User: The target is the ribonuclease VapC: MILADTSVWIDHFRQVDAELRTIIEHDRLLCHPAVVGELALGSLRDRERVITFLAAQRQAFVATHDEVMTMIDRHGIFSMGIGYTDAHLLASILLDRRAALWTKDKRLQAAAEKAGASLHKPAHPRN

The starting design is an 83-residue minibinder: MSKLELLKELYADLFDAPNEVFKEIAEELQEEFPDDYEDFYEEYQNDPKVSEEDKEAFKENGGVGQVLLIRYLVKKYKKEEEQ

Backbone model:
């Protein structure tokens, strides 16, 4: 299962990502409510349809605030330039070991590596 | 160490990366809370809202069911301390 962050979705809305489309078609996508919330605050083309689509996908296991705070302290992933939504995604990955995080944000990739959270590597990165 | 203190330590250990740690936590929950574990196991395995994948993972001492068990136990033993 692949949990795509806000950066992956924003780029997909600008230019369709073929790998993300394949992940969706093969029922491998996880959506996190915090990512949907961040997208909902942005400028979405066809906003109602996009939000309805994402809410209908398989939902990630959501950590509580206390669990997120525990993870931050345990792995020392503060002062790395990640946001609270990013921390929620990492906690979801660590609590549900069947998921891998897909992000284009290098700071979130570094935090994931430090926390030991699985990262999805795109199969066919563009040159 | 109180039951609640043990549960708080197990909560923190969930965020250690290897799957072996998850299985060790599940084994400790079974050892320290055997009656609660049996009650939760029966309820979880018979819950129609829980996916078959998640039910199977719980049987193998893994999956998000272990997190849900710890959340349940923390609530239970906090409530008992307040009575």
């Amino acid at each position: 299962m692949i949990l795509a962050d806000t950066s992956v979705w924003i780029d997909h809305f600008r230019q369709v990502d073929a790998e993300l489309r394949t992940i969706i078609e093969h029922d491998r996508l996880l959506c996190h409510p915090a990512v949907v919330g961040e997208l909902a605050l942005g400028s979405l083309r066809d906003r109602e349809r996009v939000i309805t689509f994402l809410a209908a996908q398989r939902q990630a296991f959501v950590a509580t605030h206390d669990e997120v705070m525990t993870m931050i302290d345990r792995h020392g992933i503060f002062s790395m330039g990640i946001g609270y939504t990013d921390a929620h995604l990492l906690a979801s990955i660590l609590l549900d070991r069947r998921a891998a995080l897909w992000t284009k944000d290098k700071r979130l990739q570094a935090a994931a590596e430090k926390a030991g959270a699985s990262l999805h590597k795109p199969a066919h990165p563009r040159n | 160490m109180s039951k609640l203190e043990l549960l708080k330590e197990l909560y923190a250990d969930l965020f250690d990366a290897p799957n072996e740690v998850f299985k060790e936590i599940a084994e400790e929950l079974q050892e320290e809370f055997p009656d609660d574990y049996e009650d939760f196991y029966e309820e979880y395995q018979n819950d129609p809202k829980v996916s078959e994948e998640d039910k199977e993972a719980f049987k193998e001492n893994g999956g998000v069911g272990q997190v849900l068990l710890i959340r349940y136990l923390v609530k239970k033993y906090k409530k008992e301390e307040e009575q």

How does it sit on the target?

Expert: All structures and effects on binding here are computed, not measured. The binder leans mainly on helices 1 and 5. On helix 1, F15 nestles among the target's E67, T70, M71, A91, L94 and L95, while L14 also rests against L95. On helix 5, V64, V67, L68 and R71 gather around the target's F61. Salt bridges flank this largely nonpolar center: the binder's D13 and D16 pair with the target's R74, and its helix 4 residues E53 and D54 with the target's R98.

Each trial is compared with the template, meaning the best design so far.

User: What does the swap A57D do?

Expert: A57D is predicted to strengthen binding greatly, and this variant becomes the template. The alanine, in helix 4, has no stable contact with the target. Aspartate lies against the target's R98 and forms a salt bridge, which apparently outweighs the like charge of the target's D96 nearby. The binder's E53 trades its own bridge to R98 for a backbone hydrogen bond, and its N19 and F22 gain contacts with the target's R97, so the benefit may be spread along this loop.

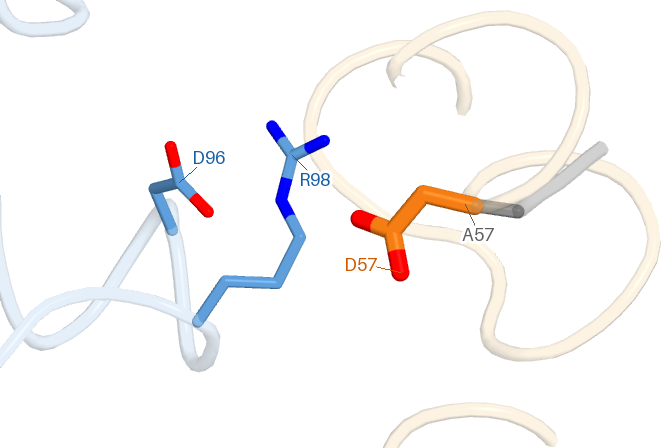
A57D beside the target's D96 and R98, with the old side chain gray, the new one orange and target residues blue. Only one of the repeated predictions is pictured each time, with dashes for its possible hydrogen bonds; the discussion ignores those that don't recur across predictions.

User: And R71G?

Expert: R71G gives a far poorer predicted binder. From helix 5, the arginine lies against the target's F61, hydrogen-bonds to the backbone of its V62 and forms a salt bridge with its E67. Glycine keeps none of this, and its flexibility may also loosen the helix.

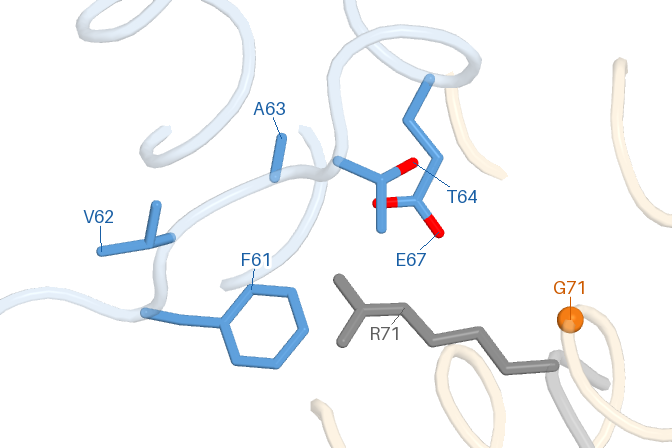
R71G with the target's F61, V62, A63, T64 and E67.

User: How does V64R fare?

Expert: It is inferior by the score. The valine, in helix 5, touches the target's F61 and D96. Arginine keeps both, adding a salt bridge to D96 and a hydrogen bond to the target's Q59 backbone. However, it also brings positive charge close to the target's R98, which may cost more than the new bonds return.

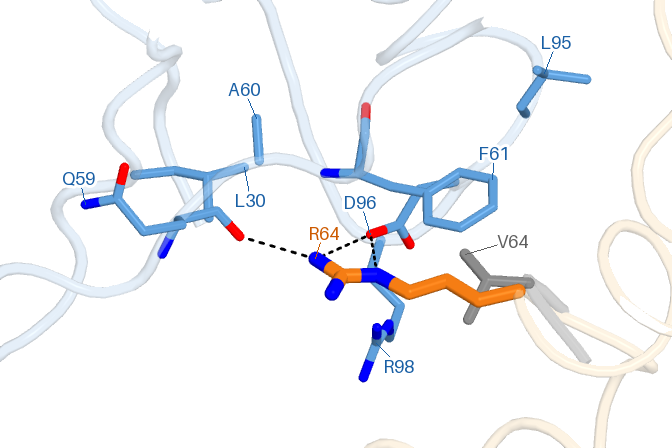
V64R with target residues including Q59, F61, D96 and R98.

User: What about G63Y?

Expert: Predicted binding is about unchanged, so the template keeps glycine. This loop residue only grazes the target's L95, whereas tyrosine spreads over its D96, R97 and R98. Elsewhere the binder's D16 and N19 gain contacts with R97, while D16 stops resting against the target's R74. The broader contact brings no evident benefit.

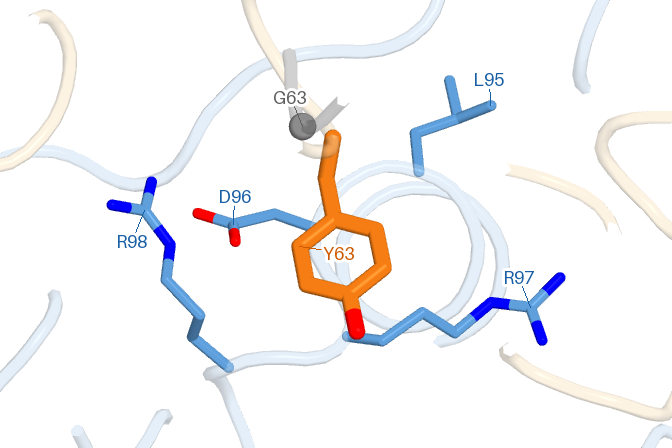
G63Y beside the target's L95, D96, R97 and R98.

User: What happens with F15H?

Expert: The predicted effect is strongly negative. Histidine occupies the same site and even hydrogen-bonds to the backbone of the target's E67, but it misses the target's A91 and L94, which phenylalanine reaches. The binder's L14 also loses its hold on the target's L95. A smaller, more polar ring probably fills this hydrophobic hollow poorly.

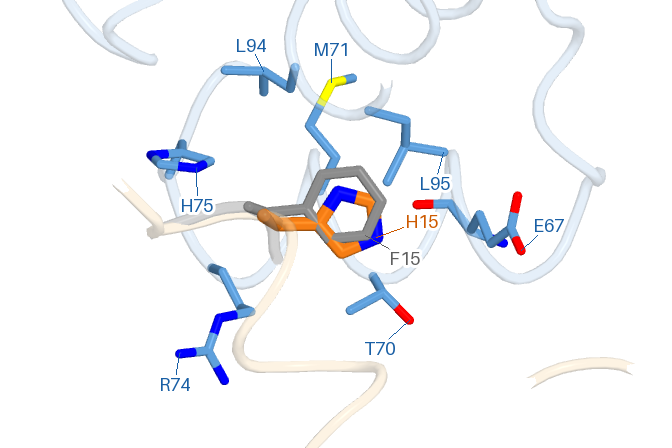
F15H among the target's E67, T70, M71, R74, H75, L94 and L95.

User: How does R71I compare with the template?

Expert: R71I is far inferior by the score. The variant cannot be placed reliably on the target, so its contacts are unknown. Isoleucine can supply neither arginine's salt bridge nor its side-chain hydrogen bond. Together with the glycine trial, this suggests that the position needs a long, polar reach.

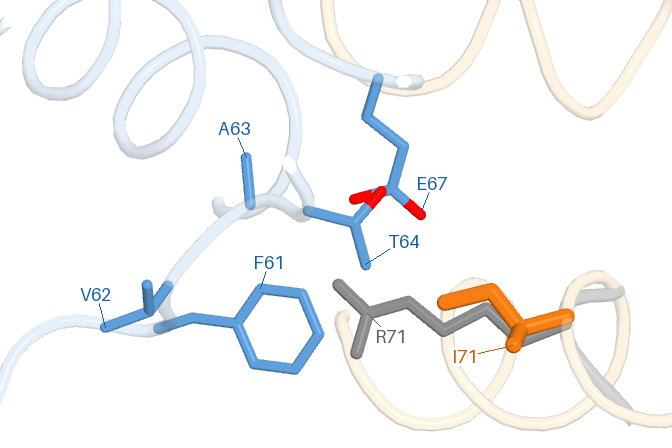
R71I laid onto the template's pose, near the target's F61, V62, A63, T64 and E67.

User: What does L14S do?

Expert: It is predicted to weaken binding sharply. Serine preserves this helix 1 position's backbone hydrogen bond to the target's R97, but gives up leucine's nonpolar contact with the target's L95, the likely cause. The binder's N19 also loses its hydrogen bond to R97, and a new backbone bond from the binder's D16 to that arginine does not appear to compensate.

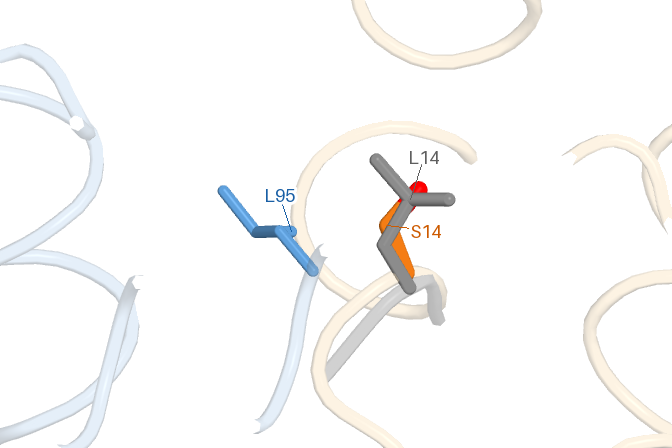
L14S next to the target's L95.

User: And V64K?

Expert: V64K is a poorer predicted binder. Like valine, lysine meets the target's F61 and D96, but it places a positive charge near the target's R98. Arginine does the same, so repulsion is a plausible shared explanation, although a compact nonpolar side chain may also simply fit better.

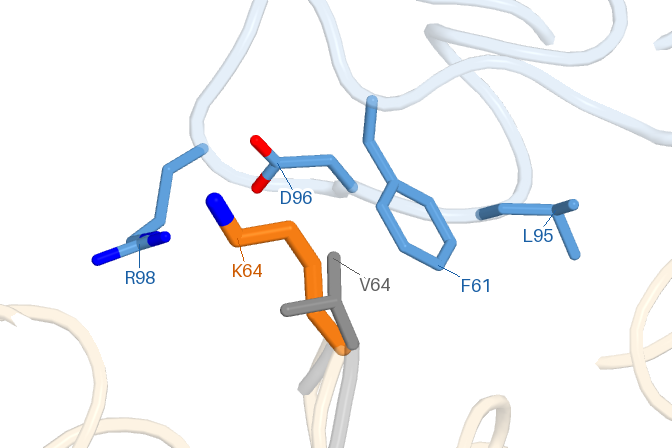
V64K with the target's F61, L95, D96 and R98.

User: What comes of D39E?

Expert: The predicted effect is roughly neutral, and the swap is not kept. Neither acid makes lasting contact with the target from this spot in helix 3. A salt bridge between the binder's E53 and the target's R58 disappears, at no apparent cost.

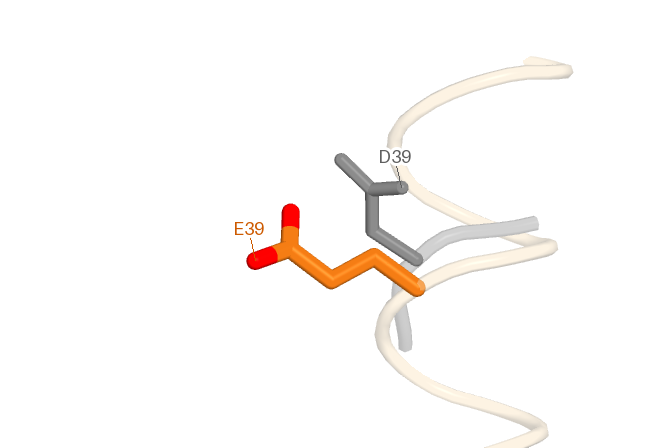
D39E, with no target residue close enough to be drawn.

User: How about L14A?

Expert: L14A is predicted to weaken binding, though less severely than L14S. Again the backbone bond to the target's R97 survives and contact with its L95 goes. Alanine is nonpolar and favors helices, which may explain why it costs less than serine.

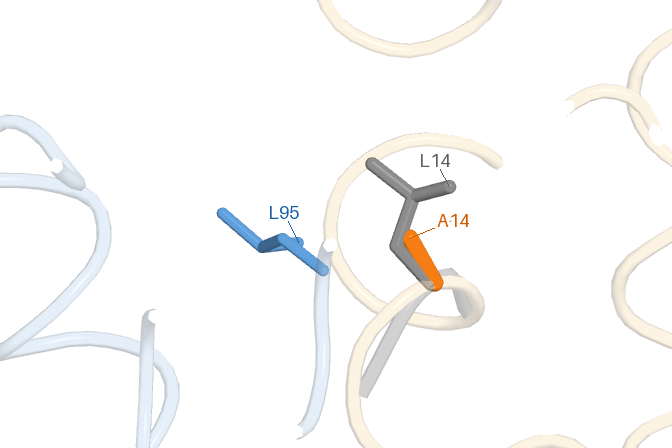
L14A beside the target's L95.

User: And L14D?

Expert: That makes a much poorer predicted binder. Aspartate loses both the contact with the target's L95 and the backbone bond to its R97, which it now only brushes. The binder's N19 loses its bond to R97 too. Across these swaps, removing leucine seems costly, and putting a polar group beside L95 more so.

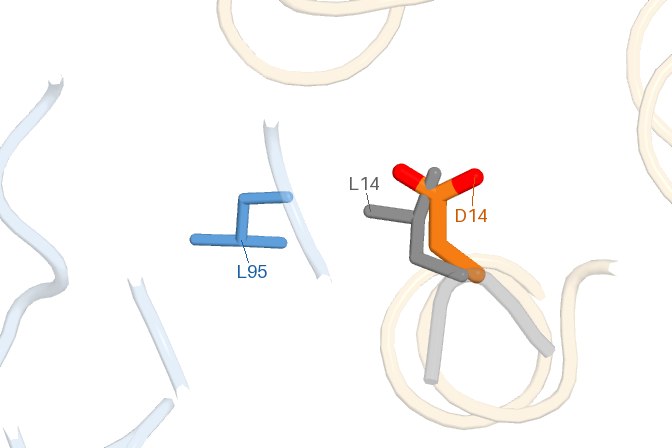
L14D with the target's L95.

User: What does D16N change?

Expert: D16N is about level by the score, so aspartate stays. In the template, this loop residue forms a salt bridge with the target's R74 and a hydrogen bond with its H75. Asparagine loses both but still lies against R74. The binder's A12 also slips off R74, and its F15 off the target's T70. The lost bridge may matter little because it is exposed to water, or because the binder's D13 also pairs with R74.

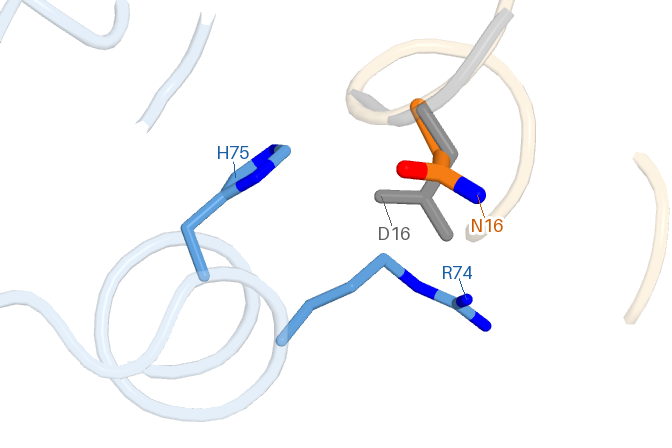
D16N near the target's R74 and H75.

User: How does Y11R fare?

Expert: Y11R is a better predicted binder and joins A57D in the template. The tyrosine, in helix 1, rests against the target's E67 and hydrogen-bonds to it. Arginine makes only glancing contact with the target's D66, E67 and T70, while the binder's R71 gains contact with the target's T64. Direct contacts do not readily explain the gain, but a positive charge near those acids may provide longer-range attraction.

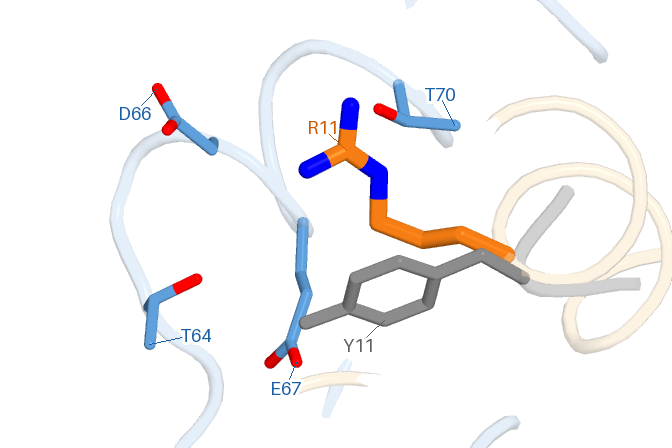
Y11R with the target's T64, D66, E67 and T70.

User: What about V67A?

Expert: Predicted binding hardly moves, and the template retains valine. From helix 5, valine touches the target's F61 and L95, whereas alanine reaches only F61. Meanwhile the binder's E9 gains a salt bridge with the target's R74, and its R11 a hydrogen bond with the target's T70. These may offset the loss, or the extra bulk may be dispensable.

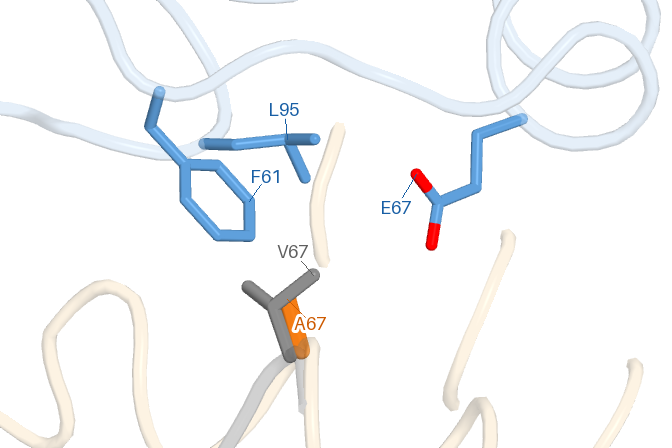
V67A beside the target's F61, E67 and L95.

User: What happens with F15Q?

Expert: Binding is predicted to weaken greatly. No dependable arrangement of the complex emerges, so glutamine's contacts cannot be described. As with histidine, the likely problem is a polar side chain where phenylalanine meets the target's nonpolar M71, A91, L94 and L95.

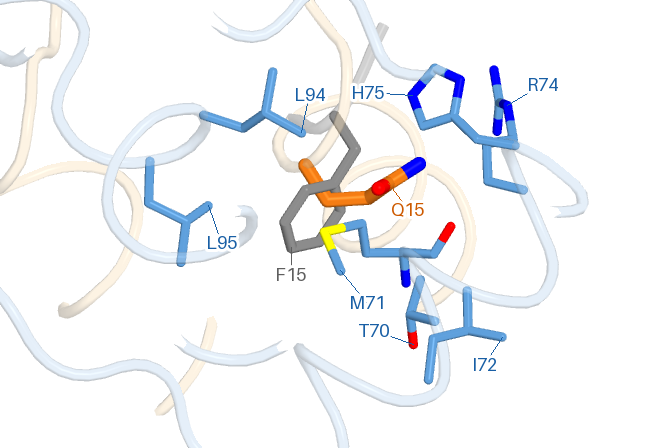
F15Q laid onto the template's pose, among the target's T70, M71, I72, R74, H75, L94 and L95.

User: And P18E?

Expert: Its predicted effect is large and negative, leaving the template as it is. Both proline and glutamate merely skim the target's R97, so their own contacts do not explain the result. The neighboring binder residue N19 does lose its hydrogen bond to R97. Proline's rigidity may hold the loop between helices 1 and 2 in a useful shape.

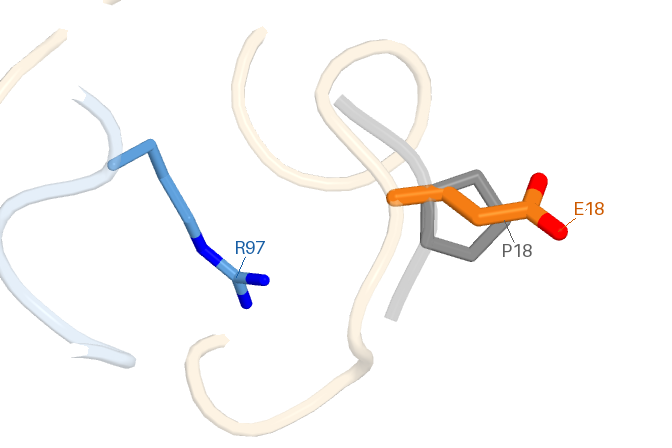
P18E near the target's R97.

User: Which design ranks highest overall?

Expert: The one carrying Y11R and A57D, a far better predicted binder than the start, with a confidently modelled interface.

Its sequence is: MSKLELLKELRADLFDAPNEVFKEIAEELQEEFPDDYEDFYEEYQNDPKVSEEDKEDFKENGGVGQVLLIRYLVKKYKKEEEQ

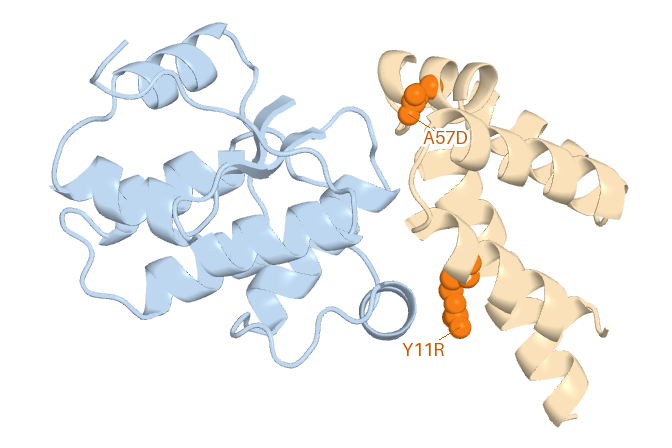
The whole final complex, with the target pale blue, the binder pale orange and the side chains of Y11R and A57D as orange spheres.

User: What does this target want from a binder?

Expert: The predictions favor a hydrophobic center with matched charges around it. On the binder, that means phenylalanine at 15 for the hollow by the target's M71 and L94, leucine at 14 against the target's L95, and a compact nonpolar residue such as valine at 64 beside the target's F61. Position 71 suits arginine, which reaches the target's E67 and the backbone of its V62.

Around the rim, they favor aspartate at 57 facing the target's R98, arginine at 11 near the target's D66 and E67, and proline at 18, probably for loop shape. Binder positions 16, 39, 63 and 67 each tolerate the one swap tried, without gain.

They argue against polar residues at 14 or 15, shrinking 14, glycine or isoleucine at 71, glutamate at 18, and positive charge at 64, where even an added salt bridge comes with weaker predicted binding.